Binding a Sulfolobaceae ubiquitin with a minibinder

The target is ubiquitin from Sulfolobaceae, possibly one domain of it: MVKIVFEGPLSRQYGKSVEIYENSFYSIKAKLKDLGILNEKDEVKPGYIVLVGDKDIRLFTDDERVLFNNEIRVIPINHGG

The starting binder has 75 residues: SLAAVKKKLEAIIELGRGILKELDKKPPSKKVELIRKIVKQYVKDARDIAKNSKLPEKKLEKIRKALVDIARFIQ

Predicted starting complex, target first:
């Protein structure tokens, strides 16, 4: 099971976190797309940072799995902070 | 090639420095500190990729694009 944590104002829209039963990046990206954080081409939409632990999600292939105790964090960077 | 990888890494380092400089202009906040930490980690990851990855150019380009996005939104 994998936890996706929503930082800052996103927590009002999505809740503080959601859990998914699969740990593949294919499944994680599918969920992020359903939430509107990835676009139709599975790219992170402008204004978001998506981290797997401390690494950008773009560095992982779809068949890789989230390591034990890693969380996915979604961080909005719009509005310059 | 080695030259292309080195050039991408240098561009990433310079971009990261520029972002950190822009963040220094902003009032202190938890968000500013979080973005600073992320930018530093991305530059660290780029150095590791340039040294250790079998196909570094594609991964470096992904980091470069992520930093461009950050730079765009902190202006």
């Amino acid at each position: 099971m994998v936890k996706i944590v929503f930082e800052g104002p996103l927590s009002r829209q999505y809740g503080k976190s959601v859990e998914i039963y699969e740990n593949s990046f294919y499944s994680i990206k599918a969920k992020l797309k359903d939430l509107g954080i990835l676009n139709e081409k599975d790219e992170v939409k402008p204004g978001y940072i998506v981290l797997v632990g401390d690494k950008d999600i773009r560095l992982f292939t779809d068949d890789e799995r989230v390591l034990f105790n890693n969380e996915i964090r979604v961080i909005p960077i719009n509005h310059g902070g | 090639s080695l030259a292309a990888v080195k050039k991408k890494l240098e561009a990433i380092i310079e971009l990261g420095r520029g972002i950190l400089k822009e963040l220094d202009k902003k009032p202190p906040s938890k968000k500013v500190e979080l973005i600073r930490k992320i930018v530093k980690q991305y530059v660290k990851d780029a150095r590791d990729i340039a040294k250790n990855s079998k196909l570094p150019e594609k991964k470096l380009e992904k980091i470069r694009k992520a930093l461009v996005d950050i730079a765009r939104f902190i202006q």

No binder here has been made or tested; all structures and binding effects are predictions.

The first step makes the swap L34R in the starting binder, our initial template. Leu34, in its second helix, rests on the target's Ile75. In terms of predicted binding, this is a large step backward. Arg34 forms a salt bridge with target Glu7 but lies near the like-charged Arg73. The binder shifts, and its Lys31 and Ile35 let go of target Pro76 and Ile77, which probably costs more than the bridge returns.

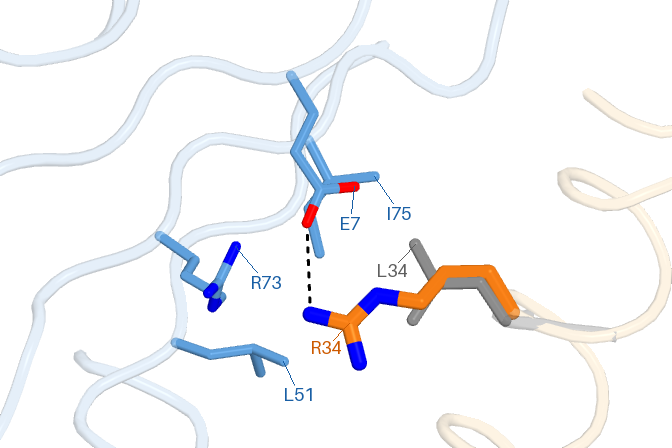
L34R beside Glu7, Arg73 and Ile75, with the old side chain gray, the new one orange and target residues blue. Only one of the repeated predictions is pictured each time, with dashes for its possible hydrogen bonds; the text counts only contacts that most of the models share.

Next is K31H. Lys31, in the same helix, hydrogen-bonds to the backbone of target Pro76 and touches Gly81. When K31H is introduced into the template, predicted binding is greatly weakened. His31 lies against target Ile75 and the binder docks differently. In this setting, the shorter side chain seems unable to replace lysine's backbone bond.

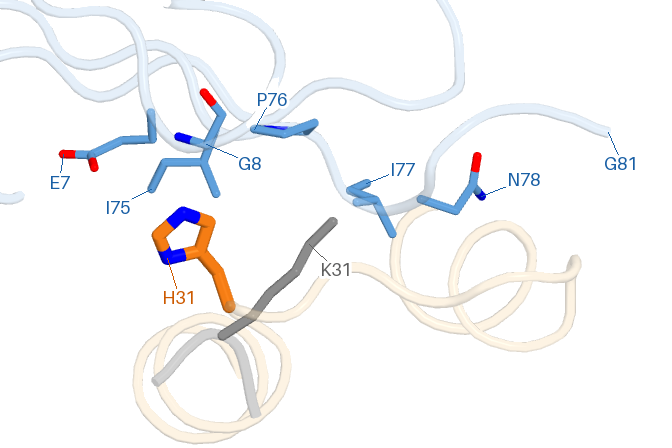
K31H near target Ile75, Pro76, Ile77 and Gly81.

The third step combines K31H + L34R + Y42H + F73H. Binder Tyr42 sits on target Leu51 and Asp56, hydrogen-bonding to the latter, while Phe73, in the third helix, covers target Pro46, Gly47, Ile77 and Asn78. With these swaps, the binder is expected to bind about as well as before, and the template stays. In a different pose, His31 grazes target His79, Arg34 pairs with Glu7 near Arg73, His42 meets Lys55 and bonds to the Asp56 backbone, and His73 finds no steady partner. Two individually harmful swaps are thus tolerated here, though the source of the rescue is not isolated.

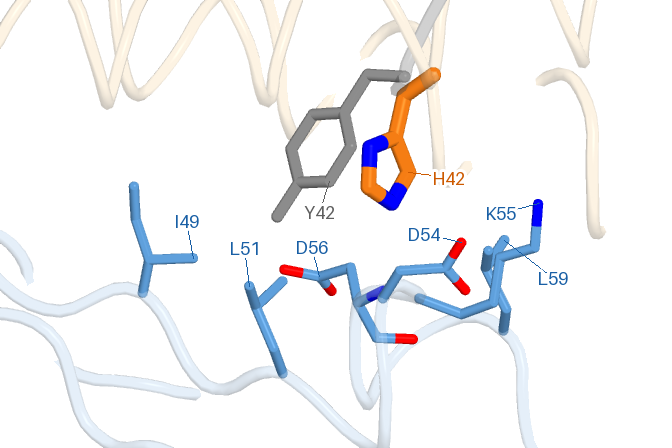
Y42H among target Leu51, Lys55 and Asp56.

Y42K alone removes the ring that spans target Leu51 and Asp56. Once it is introduced, the modelled interaction weakens sharply. Lys42 makes a salt bridge with Asp56 but leaves Leu51, suggesting that a charge pair is a poor substitute for a ring that both packs and hydrogen-bonds.

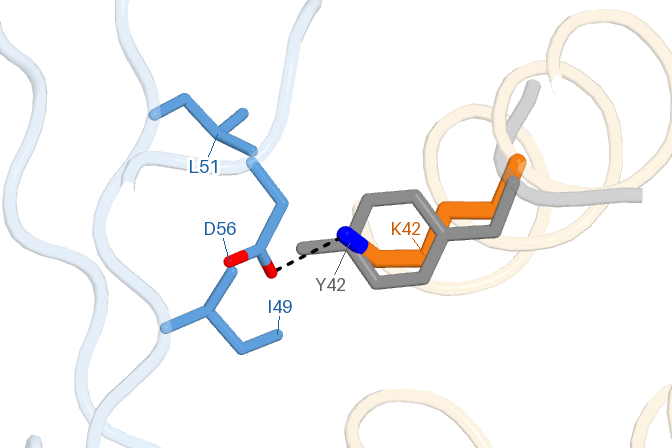
Y42K with target Ile49, Leu51 and Asp56.

In D45L + I49L + K59R + I63G, binder Asp45 has been forming a salt bridge with target Lys55. Binder Ile63 leans on target Leu59, which the binder's Ile49 and Lys59 only brush. Set against the template, the variant is predicted to bind far more weakly. No reliable binding arrangement emerges. Losing the charge pair and putting a flexible glycine in a helix are plausible causes, but cannot be separated.

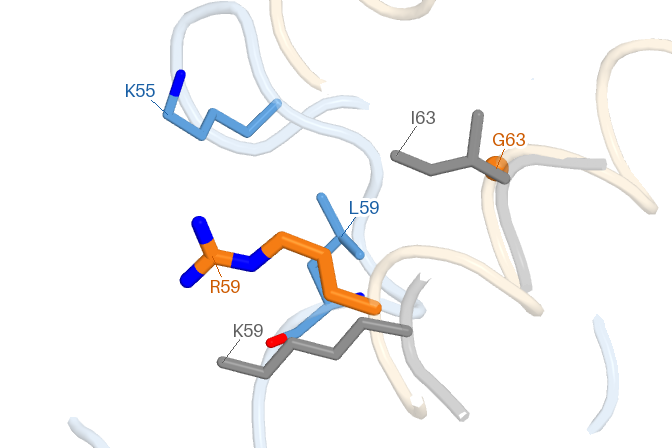
K59R and I63G near target Lys55 and Leu59, with the variant laid onto the template's pose.

K26D + I35V + Q41M + F73M changes a loop lysine with no steady partner, along with binder Ile35 on target Ile77, Gln41 on Asp54, and Phe73 on the loops around Pro46 and Ile77. It leaves the binder's predicted hold much looser. The docking is uncertain, so new contacts cannot be read; thinner cover over target Ile77 may contribute.

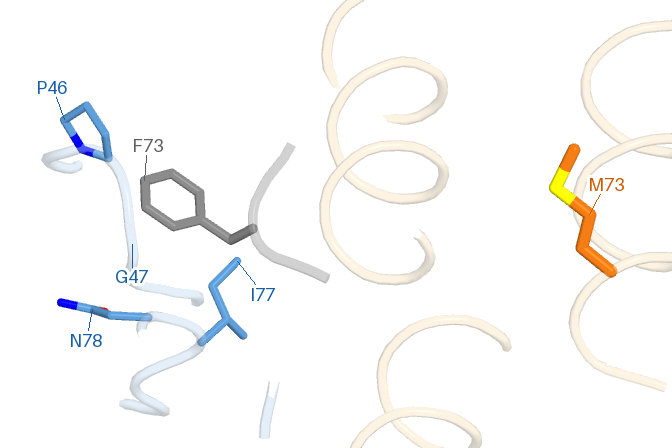
F73M near target Pro46, Gly47, Ile77 and Asn78, with the variant laid onto the template's pose.

F73H now comes by itself, replacing the ring over target Pro46, Gly47, Ile77 and Asn78. In terms of predicted binding, it is an improvement, and it becomes the template. His73 keeps these contacts except Asn78. Binder Asp69 gives up its salt bridge with target Arg58 to rest on Pro46 and hydrogen-bond to the Gly47 backbone. The smaller, more polar ring may let the third helix settle against this loop.

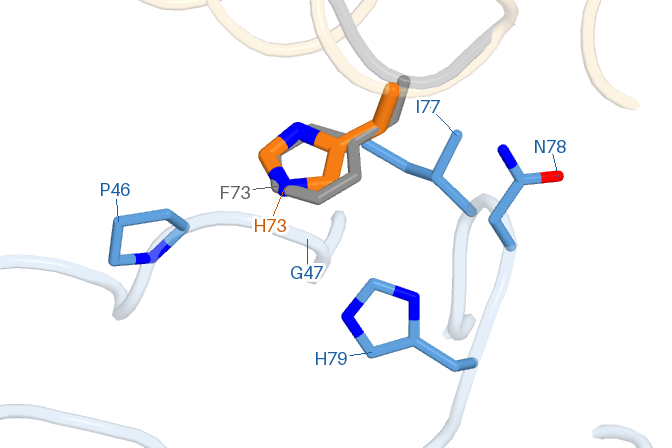
F73H against target Pro46, Gly47, Ile77 and Asn78.

The following step, L34F, puts an aromatic ring where leucine meets target Ile75. When it enters the new template, computed binding falls steeply. Phe34 touches both Ile75 and Arg73 of the target, but binder Lys59 loses the contact it makes with target Leu59 in this template. The bulkier ring may disturb the fit further along the interface.

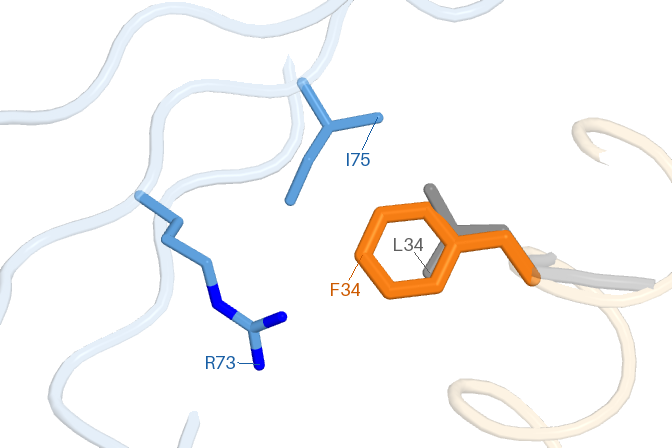
L34F against target Arg73 and Ile75.

Then comes K31Q + Y42F + I49V + Q75R. Binder Lys31 bonds to target Pro76 and now rests on Ile77, and Tyr42 spans Leu51 and Asp56. Binder Ile49 skims target Leu59, and Gln75 has no steady partner. With these swaps, the binder is expected to bind far less avidly. Gln31 keeps the backbone bond but leaves Ile77, and Phe42, lacking a hydroxyl, only rests on Asp56. Val49 and Arg75 contribute little. Binder Asp45 gains target Leu59, but Lys59 loses it and Lys62 drops its bond to the Arg58 backbone. The losses probably add up.

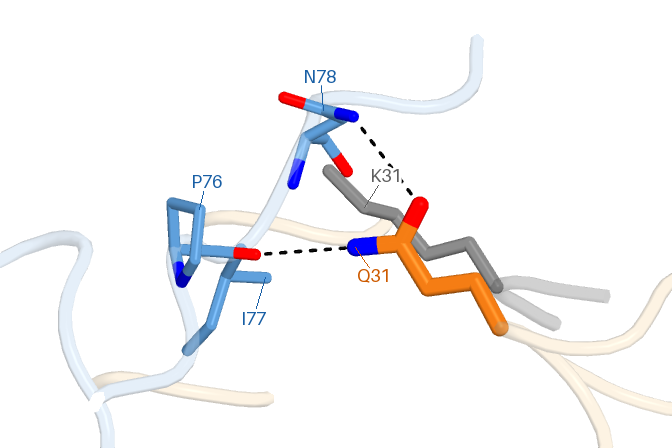
K31Q beside target Pro76, Ile77 and Asn78.

K31H returns, this time alongside His73, replacing the lysine on target Pro76 and Ile77. Once it is introduced, the predicted interaction weakens greatly. His31 lies on target Ile75 and Pro76 without a hydrogen bond, and the pose changes. His73 alone is apparently not enough to accommodate it.

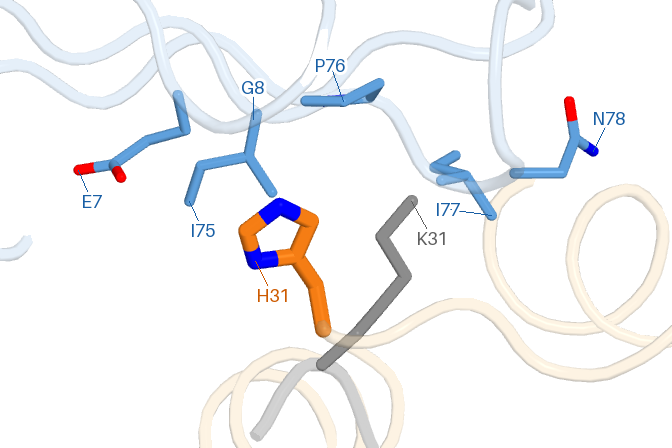
K31H near target Ile75, Pro76 and Ile77.

L34D + I35L + K62H + H73R alters the binder's contacts with target Ile75 (Leu34), Ile77 (Ile35), Arg58 (Lys62) and the Pro46 loop (His73). Versus the template, this variant is modelled as a much weaker binder. It has no dependable pose. One suspect is Asp34, which brings negative charge toward the target's nonpolar Ile75 and acidic Glu7.

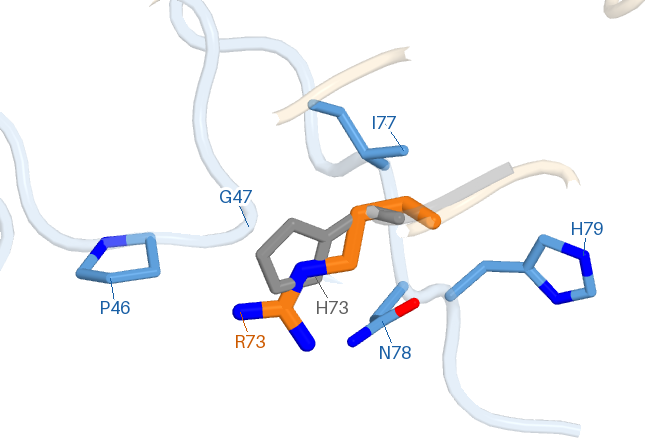
H73R near target Pro46, Gly47 and Ile77.

L34R is also revisited with His73 present, again replacing the leucine on target Ile75. It leaves the predicted hold far looser. Arg34 pairs with target Glu7 and still touches Ile75, but the binder shifts: its Tyr42, Lys59 and Asp69 come off target Leu51, Leu59 and Pro46, respectively. A local gain again seems to be paid for elsewhere.

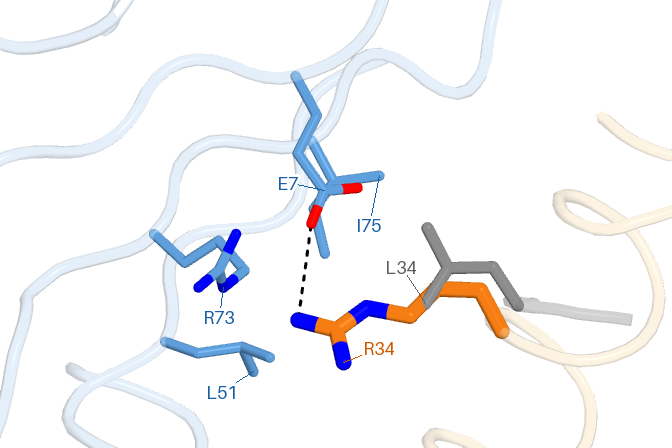
L34R among target Glu7, Arg73 and Ile75.

K31L + K62R + D69N + H73D replaces binder Lys31, Lys62 and Asp69, which bond to the target backbone at Pro76, Arg58 and Gly47, plus His73 on Pro46, Gly47 and Ile77. For predicted binding, this is a major setback. Leu31 and Asn69 make only glancing contact, Arg62 rests on target Arg58 without bonding, and binder Lys59 leaves Leu59. Asp73 takes over the Gly47 bond, which likely cannot offset the other lost anchors.

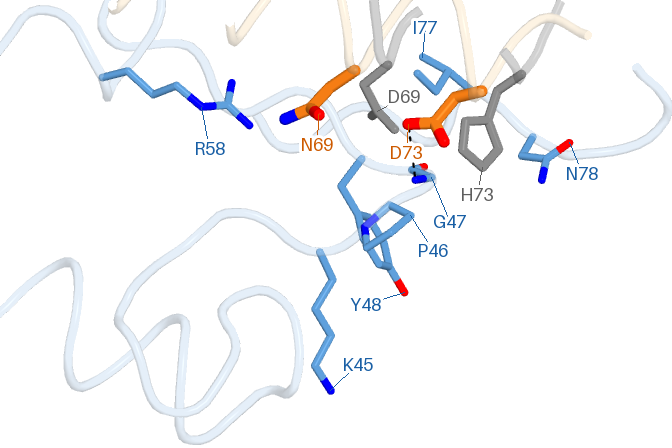
H73D and D69N near target Pro46, Gly47, Arg58 and Ile77.

L34K + I35Q + D45G + I74L acts on binder Leu34 and Ile35, which cover target Ile75 and Ile77, on Asp45, paired with target Lys55, and on Ile74, at the fringe of Ile77. When these swaps are introduced, predicted binding is much reduced. No trustworthy complex forms in the model, perhaps because nonpolar packing and a salt bridge go together.

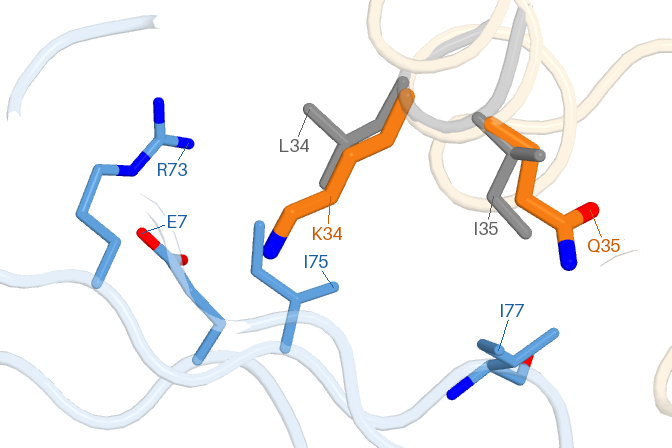
L34K and I35Q near target Glu7, Arg73, Ile75 and Ile77, with the variant laid onto the template's pose.

In L34Q + I38Y + I70Y + H73V, binder Ile38 has been sitting on target Ile49 and Leu51, and Ile70 on that same Ile49; Leu34 and His73 flank them on target Ile75 and the Pro46 loop. With these swaps, the model suggests far less avid binding. The binder cannot be placed with confidence. Two tyrosines may overcrowd the central nonpolar patch, though neither is tried alone.

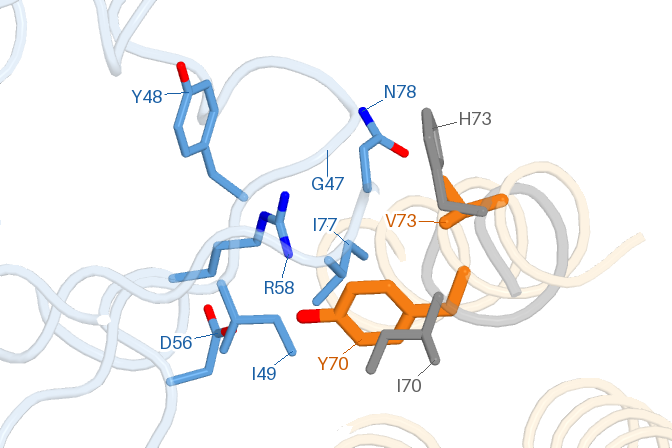
H73V and I70Y near target Gly47, Ile49 and Ile77.

D69K reverses the charge of the binder residue that rests on target Pro46 and bonds to Gly47. Once it is introduced, the computed interaction weakens severely. No clear pose remains. Lysine cannot accept a backbone hydrogen bond as aspartate can, and it may be repelled by the target's nearby Lys45 and Arg58.

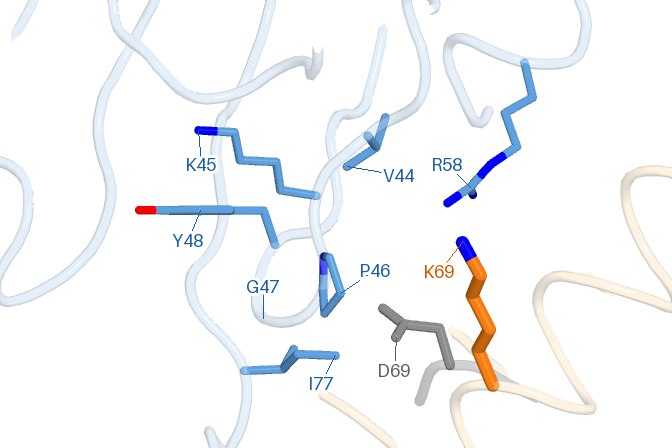
D69K near target Lys45, Pro46, Gly47 and Arg58.

K31H + L34R + L55F + K65E replaces Lys31, on target Pro76 and Ile77, and Leu34, on Ile75, along with binder Leu55 and Lys65, neither of which has a steady target contact. Against the template, the variant is predicted to bind tighter, and all four swaps are kept. His31 bonds to the target's Ile77 backbone and rests on His79, while Arg34 pairs with Glu7 despite nearby Arg73. Binder Ile70 gains Ile77, and Lys62 loses its backbone bond to Arg58. Phe55 and Glu65 still have no steady partner. His31 and Arg34 may suit each other, as the third step also hints, but indirect help from the other two swaps cannot be excluded.

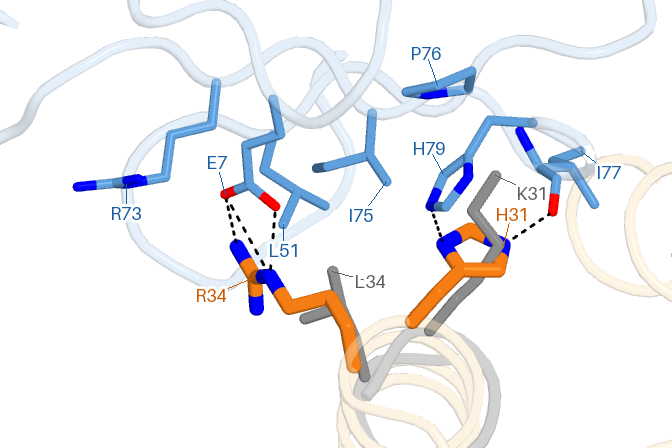
K31H and L34R with target Glu7, Arg73, Ile77 and His79.

The best design overall carries K31H + L34R + L55F + K65E + F73H, has a confidently modelled interface, and is predicted to bind far better than the start: SLAAVKKKLEAIIELGRGILKELDKKPPSKHVERIRKIVKQYVKDARDIAKNSKFPEKKLEKIREALVDIARHIQ

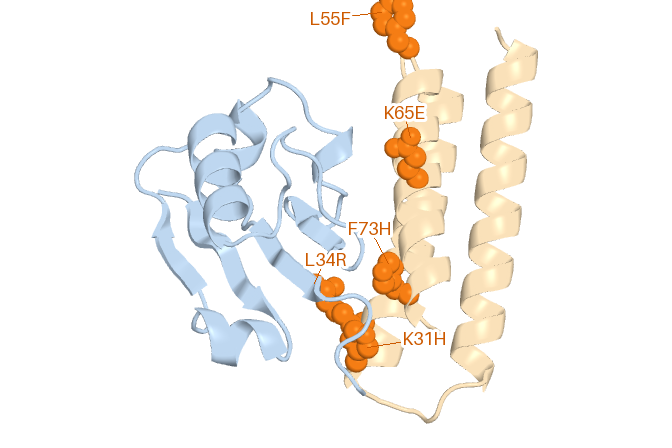
The final complex, with the target pale blue, the binder pale orange and side chains that differ from the start as orange spheres.

The predictions favor a nonpolar center, with binder Ile38 and Ile70 over the target's Ile49, Leu51, Ile75 and Ile77, and binder Ile49 and Ile63 on target Leu59. Beside it, they favor Tyr42, whose ring and hydroxyl serve target Leu51 and Asp56, and retain Gln41 on Asp54, Asp45 paired with Lys55, and Lys62 on Arg58. The target's Pro46–Gly47 loop appears to want a hydrogen-bond acceptor, Asp69, and a small polar ring, His73. Toward the target's tail, histidine at binder position 31 and arginine at 34 are favored in combination, reaching Ile77, His79 and Glu7.

The predictions argue against either of those two swaps alone, lysine at 42 or 69, and phenylalanine at 34. More tentatively, since the evidence comes from combined swaps, avoid bulky rings in the center and glycine in the helices. A new salt bridge seems worthwhile only when the surrounding contacts survive it.